# Reading an antibody interface with UPF0102 protein B5E58_01650

The target is UPF0102 protein B5E58_01650 from Eubacteriales: MENNNIGSFGEDVTERQLLKKGYEILKRNFRKKCGEIDIIAKKDDTIAFVEVKTRINPVMGLPREAVDIRKQKHIKDTAMLYISENQFYDTNFRFDVAEVMILDKNVYFNYIENAFF

The starting antibody Fv, with heavy (H:) and light (L:) chains each numbered sequentially, is: VH: QVQLQQSGPRLVRPSQTLSLTCAISGDSITANYVPWSWIRQSPSRGLEWLGRTYYRSRWYNDYAVSVKSRITVNPDTSRNQFTLQLNSVTPEDTALYYCARMPEYTDDGVFSIGHYWGQGTLVTVSS VL: QSALTQPASVSGSPGQSITISCTGTSSDIGSYDDVNWYQQHPDKAPKVLLYEYLLRGSGVSSRFSGSKSGNTASLTISGLQAEDQADYHCSSLADGNYWVFGGGTKLTVL

Every structure and binding outcome here is a computed prediction, with no measurement behind it.

## The CDR-L2 and CDR-H3 loops

Round 1. In which direction does binding move with L:E52D?

Prediction: Nowhere; it stays about flat. In CDR-L2, L:Glu52 rests against target Arg16 and forms a salt bridge with it. Aspartate is one methylene shorter but keeps both interactions, so either acid seems able to reach. The starting sequence remains the working design.

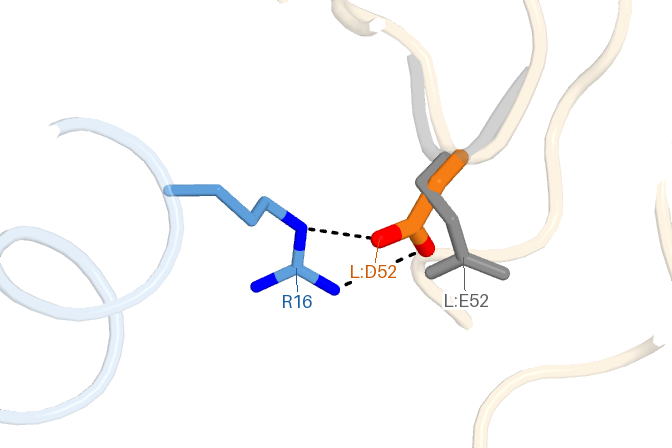
L:E52D beside target Arg16, with the old side chain in gray, the new one in orange and the target residue in blue. The close-ups each come from a single predicted structure, whose polar contacts are dashed; the text goes by what most predictions agree on, which may be fewer bonds.

Round 2. Does H:S112L favour or disfavour binding to the target?

Prediction: It disfavours binding. In CDR-H3, H:Ser112 hydrogen-bonds to the backbone of target Lys105. With leucine, no reliable bound arrangement emerges, plausibly because this bulkier, nonpolar side chain cannot make a hydrogen bond. Serine stays.

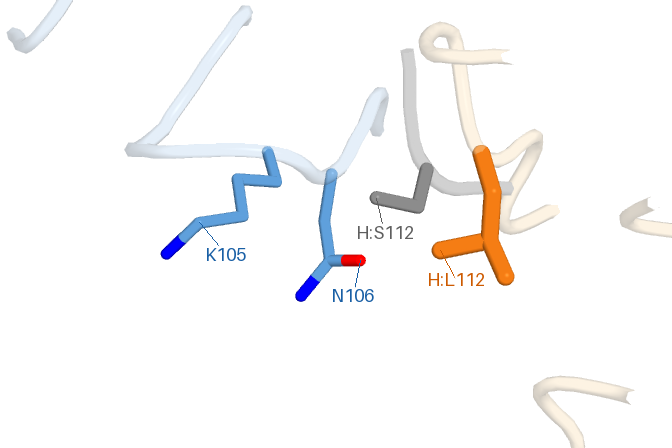
H:S112L with target Lys105 and Asn106.

Round 3. Is H:I113E a gain-of-affinity mutation?

Prediction: No, it reduces expected affinity. H:Ile113, also in CDR-H3, nestles against target Phe9, Ile102, Lys105 and Val107, and its backbone hydrogen-bonds to that of Lys105. The glutamate variant cannot be placed with confidence. Burying a charge among largely hydrophobic neighbours is probably costly, and we keep isoleucine.

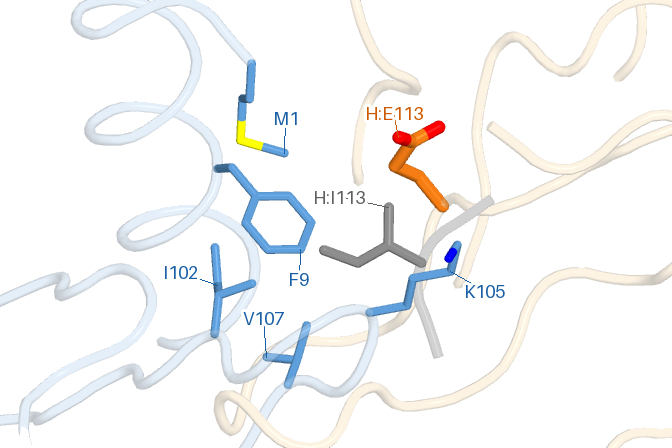
H:I113E laid onto the earlier design's pose, with target Met1, Phe9, Ile102, Lys105 and Val107.

Round 4. Which way does H:Y105R move binding?

Prediction: Downward. H:Tyr105 in CDR-H3 lies against target Arg16 and hydrogen-bonds to target Gln17. Arginine would replace the aromatic ring with a positive charge beside another positive charge. Repulsion is a reasonable inference, although the variant's placement is too uncertain to show it. Tyrosine stays.

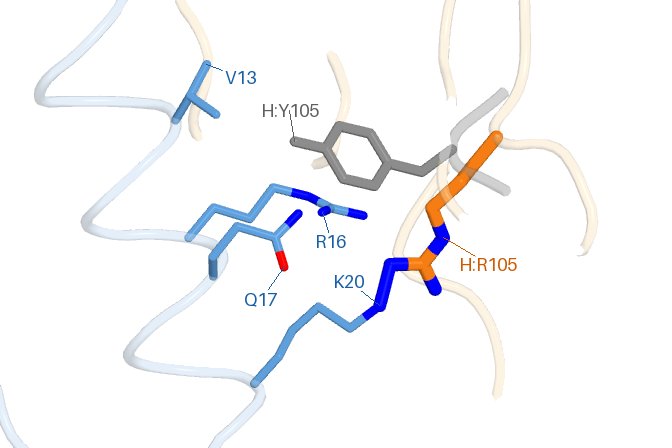
H:Y105R with target Val13, Arg16, Gln17 and Lys20.

## Around target Phe9

Round 5. Does L:Y51R help or hinder binding?

Prediction: It hinders binding. The framework residue L:Tyr51 only grazes target Phe9, yet the arginine variant has no dependable pose. So faint a contact hardly explains the result; perhaps the ring supports the neighbouring loops. The mutation is dropped.

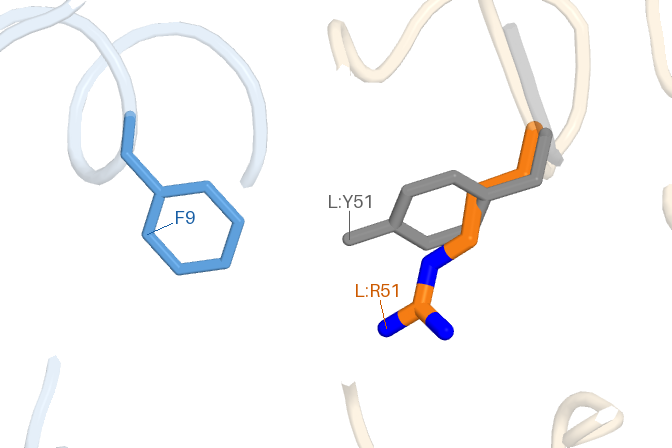
L:Y51R with target Phe9.

Round 6. Does L:L55I bring a gain in affinity?

Prediction: Yes, computed affinity improves greatly. L:Leu55 in CDR-L2 touches Asp12 and Val13 on a target helix. Isoleucine keeps both and also reaches target Phe9 and Arg16. Elsewhere, L:Leu54 now meets target Glu15, L:Arg56 gains a backbone hydrogen bond to target Asp12, and H:Ile113 touches target Met1.

Leucine and isoleucine have the same atoms, but isoleucine branches closer to the backbone. That shape appears to fit the helix better and may help the surrounding loop settle against it. L:L55I enters the working design.

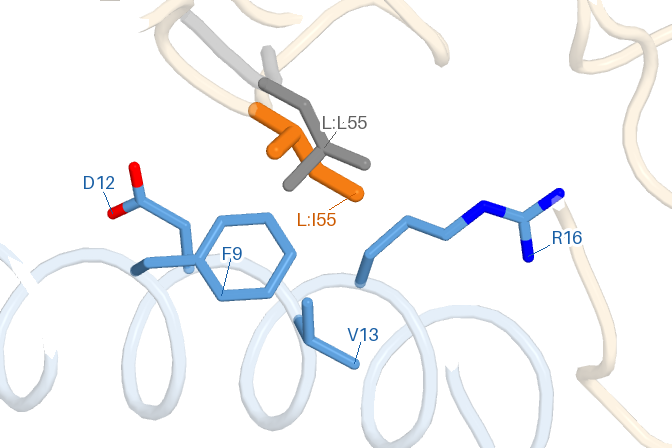
L:L55I with target Phe9, Asp12, Val13 and Arg16.

Round 7. Where does binding go with H:I113Y?

Prediction: Downward. Tyrosine preserves isoleucine's contacts with target Met1, Phe9, Lys105 and Val107, along with the backbone hydrogen bond to Lys105, but no longer touches target Ile102. That loss need not be the cause: a large, flat ring with a polar tip may simply suit this patch less well than a compact aliphatic group. Isoleucine stays.

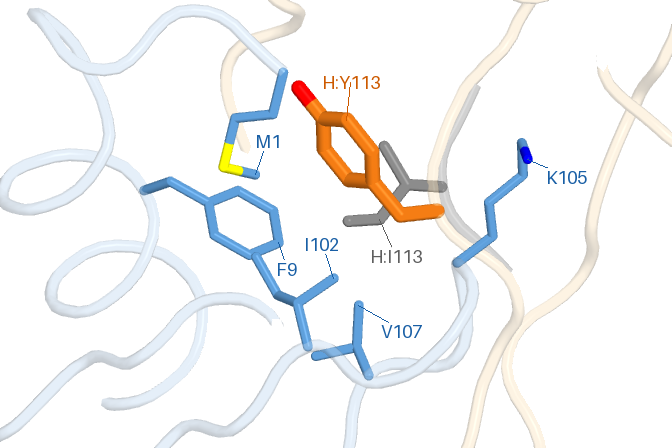
H:I113Y with target Met1, Phe9, Ile102, Lys105 and Val107.

## The light-chain loops

Round 8. Is L:L93K favourable or unfavourable for binding?

Prediction: It is favourable. Neither leucine nor lysine at this CDR-L3 position makes a lasting contact with the target, so the contacts offer no explanation. An indirect effect within the antibody is possible. L:L93K joins L:L55I in the working design.

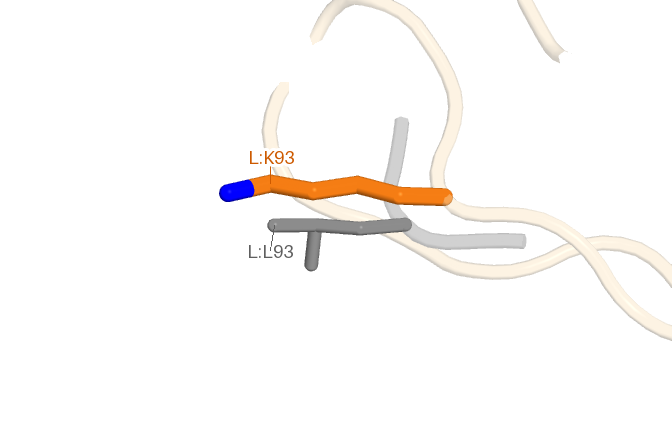
L:L93K, with no target residue near enough to draw.

Round 9. Does L:E52W raise affinity?

Prediction: No, modelled affinity falls sharply. Tryptophan cannot form the salt bridge that L:Glu52 makes with target Arg16, and the variant finds no trustworthy pose. Since aspartate is tolerated here, the missing charge is a likely cause, though we cannot separate it from the added bulk. Glutamate stays.

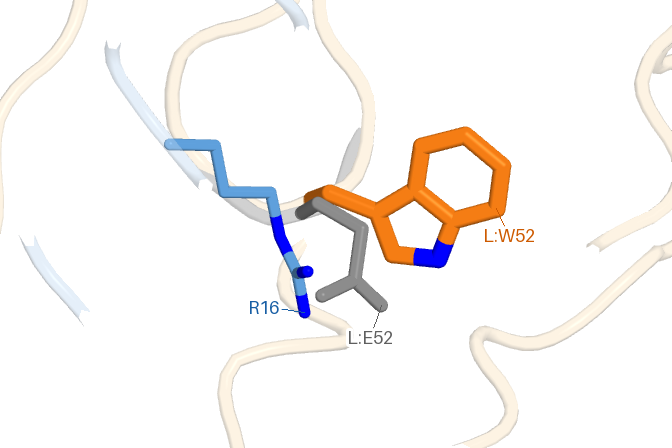
L:E52W with target Arg16.

## The heavy-chain loops

Round 10. In which direction does H:S112N shift binding?

Prediction: Neither way; it stays roughly level. Serine's hydrogen bond to the backbone of target Lys105 goes, while asparagine leans on Lys105 and hydrogen-bonds to target Asn106. H:Asp27 also loses its contact with target Lys105. This looks like an even trade between small, neutral, polar side chains, and the working design keeps serine.

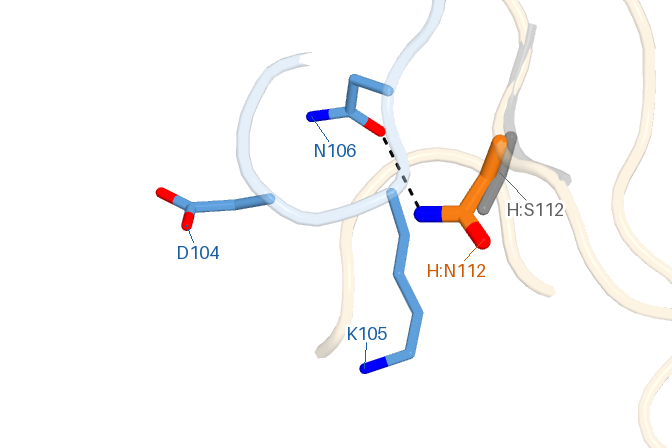
H:S112N with target Asp104, Lys105 and Asn106.

Round 11. Does H:S112D favour or disfavour binding?

Prediction: It disfavours binding. Aspartate touches target Lys105 without replacing serine's hydrogen bond. New contacts do appear: H:Arg101 meets target Lys105, H:Tyr105 meets target Lys20, and H:Gly109 pairs its backbone with that of target Phe109. However, H:Gly26 loses its backbone hydrogen bond to target Lys105, and H:Phe111 leaves target Phe9.

Unlike serine and asparagine, a charged aspartate has no side-chain hydrogen to donate, which may be the difference that matters. We keep serine.

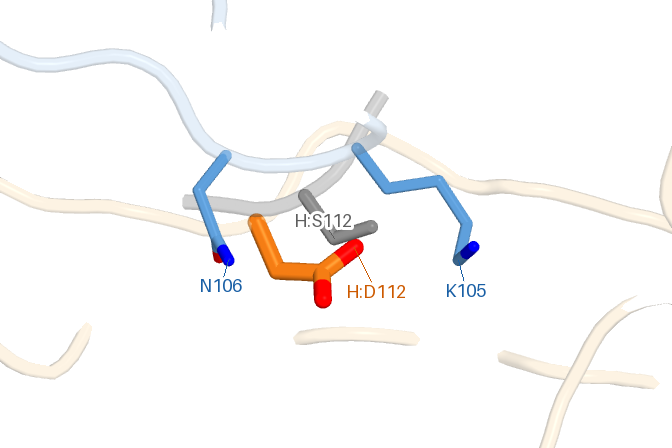
H:S112D with target Lys105 and Asn106.

Round 12. Is H:P35S a gain-of-affinity mutation?

Prediction: Yes, expected affinity improves. This CDR-H1 position has no consistent contact with the target before or after, leaving the gain unexplained at the interface. Replacing proline frees the backbone and restores an amide hydrogen, which might help the loop adopt a useful shape. H:P35S is carried forward alongside L:L55I and L:L93K.

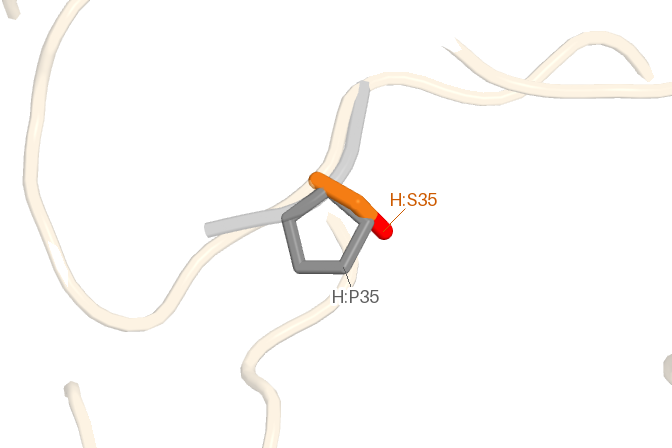
H:P35S, with no target residue close enough to show.

Round 13. Which way does binding move with H:S112E?

Prediction: Steeply downward. Serine's hydrogen bond to the backbone of target Lys105 gives way to a complex too uncertain to interpret. Glutamate shares aspartate's charge and inability to donate, and its extra length may compound the problem. A nearby lysine evidently does not guarantee that an acid will fit. Serine stays.

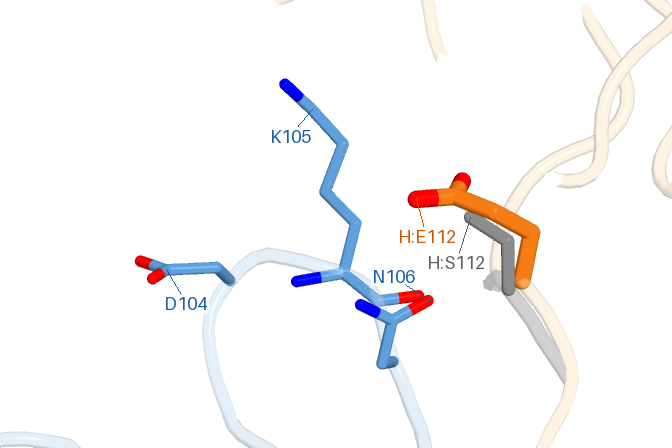
H:S112E with target Asp104, Lys105 and Asn106.

Round 14. Does H:T106E work for or against binding?

Prediction: It does neither to any clear degree. H:Thr106 in CDR-H3 merely brushes target Lys20, and glutamate makes no persistent target contact. The opposite charges form no lasting salt bridge, so there seems to be little gained or lost. Threonine remains.

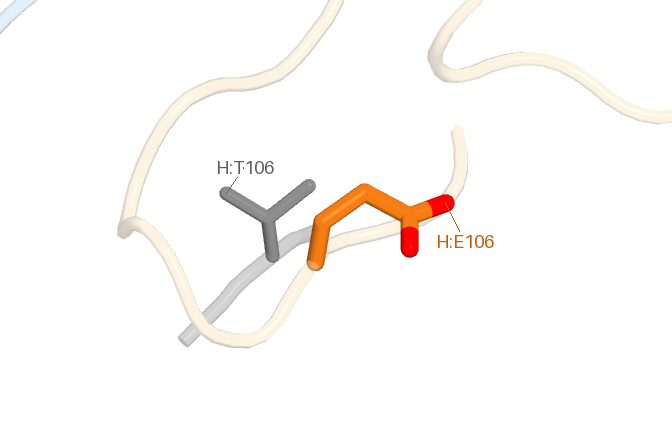
H:T106E, with no target residue within drawing distance.

Round 15. Does H:I113L increase affinity?

Prediction: No, computed affinity is essentially unchanged. In the current working design, H:Ile113 touches target Phe9, Ile102 and Val107. Leucine loses Ile102 but retains the others and the backbone hydrogen bond to target Lys105. Tyrosine loses that same contact and fares worse, which suggests that aliphatic character and moderate size matter more than reaching Ile102. Isoleucine is retained.

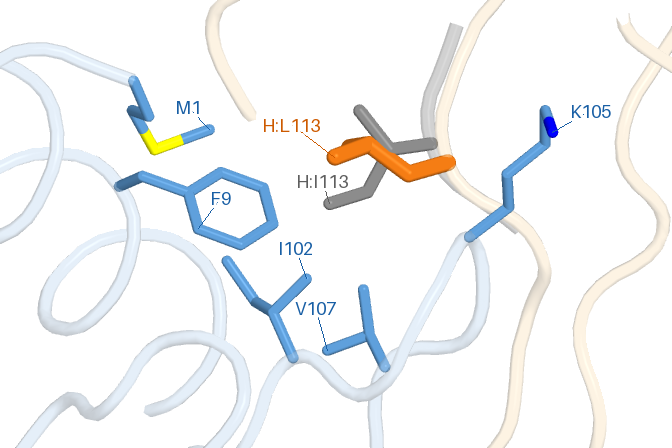
H:I113L with target Met1, Phe9, Ile102, Lys105 and Val107.

Round 16. In which direction does binding go with H:D27Q?

Prediction: Far downward. H:Asp27 in CDR-H1 sits against target Lys105, whereas glutamine scarcely touches it, and neighbouring H:Gly26 loses its backbone hydrogen bond to that lysine. The short acid may hold the loop and the lysine together through shape and electrostatic attraction, although no salt bridge is seen. Aspartate stays.

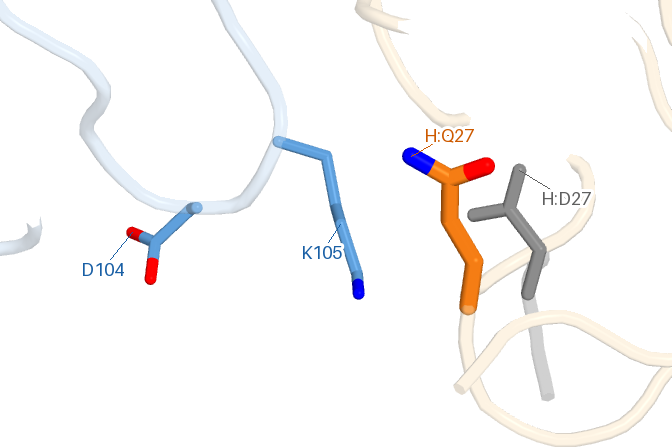
H:D27Q with target Asp104 and Lys105.

## The whole interface

The best design carries L:L55I, L:L93K and H:P35S. Its interface is modelled with confidence, and it is predicted to bind far better than the start.

Its sequence is: VH: QVQLQQSGPRLVRPSQTLSLTCAISGDSITANYVSWSWIRQSPSRGLEWLGRTYYRSRWYNDYAVSVKSRITVNPDTSRNQFTLQLNSVTPEDTALYYCARMPEYTDDGVFSIGHYWGQGTLVTVSS VL: QSALTQPASVSGSPGQSITISCTGTSSDIGSYDDVNWYQQHPDKAPKVLLYEYLIRGSGVSSRFSGSKSGNTASLTISGLQAEDQADYHCSSKADGNYWVFGGGTKLTVL

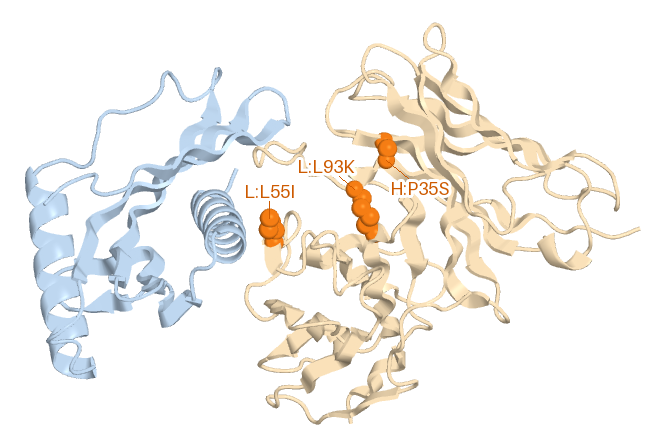
The whole final complex, with the target in pale blue, the binder in pale orange and the side chains that differ from the start as orange spheres.

What, then, does this target want from a binder? Along its helix, the predictions favour close hydrophobic fit bordered by complementary charges. L:Ile55 covers target Phe9, Asp12, Val13 and Arg16. Target Arg16 forms salt bridges with L:Asp33 and L:Glu52, where aspartate also serves, while target Asp12 pairs with L:Arg56. L:Tyr53 and L:Leu54 add packing, and H:Tyr105 hydrogen-bonds to target Gln17.

Along the target's strands and the loop at Lys105, the predictions favour backbone pairing supported by hydrophobic side chains. H:Phe111 pairs with target Val107, and H:Ile113, for which leucine can stand in, pairs with target Lys105. Between them, H:112 suits a small, neutral hydrogen-bond donor such as serine or asparagine. H:Gly26 and H:Asp27 also hold that lysine. Away from direct contact, L:Lys93 and H:Ser35 are preferred for reasons that remain uncertain.

The predictions argue against acids or leucine at H:112, glutamate or tyrosine at H:113, arginine at H:105 or L:51, tryptophan at L:52, and glutamine at H:27.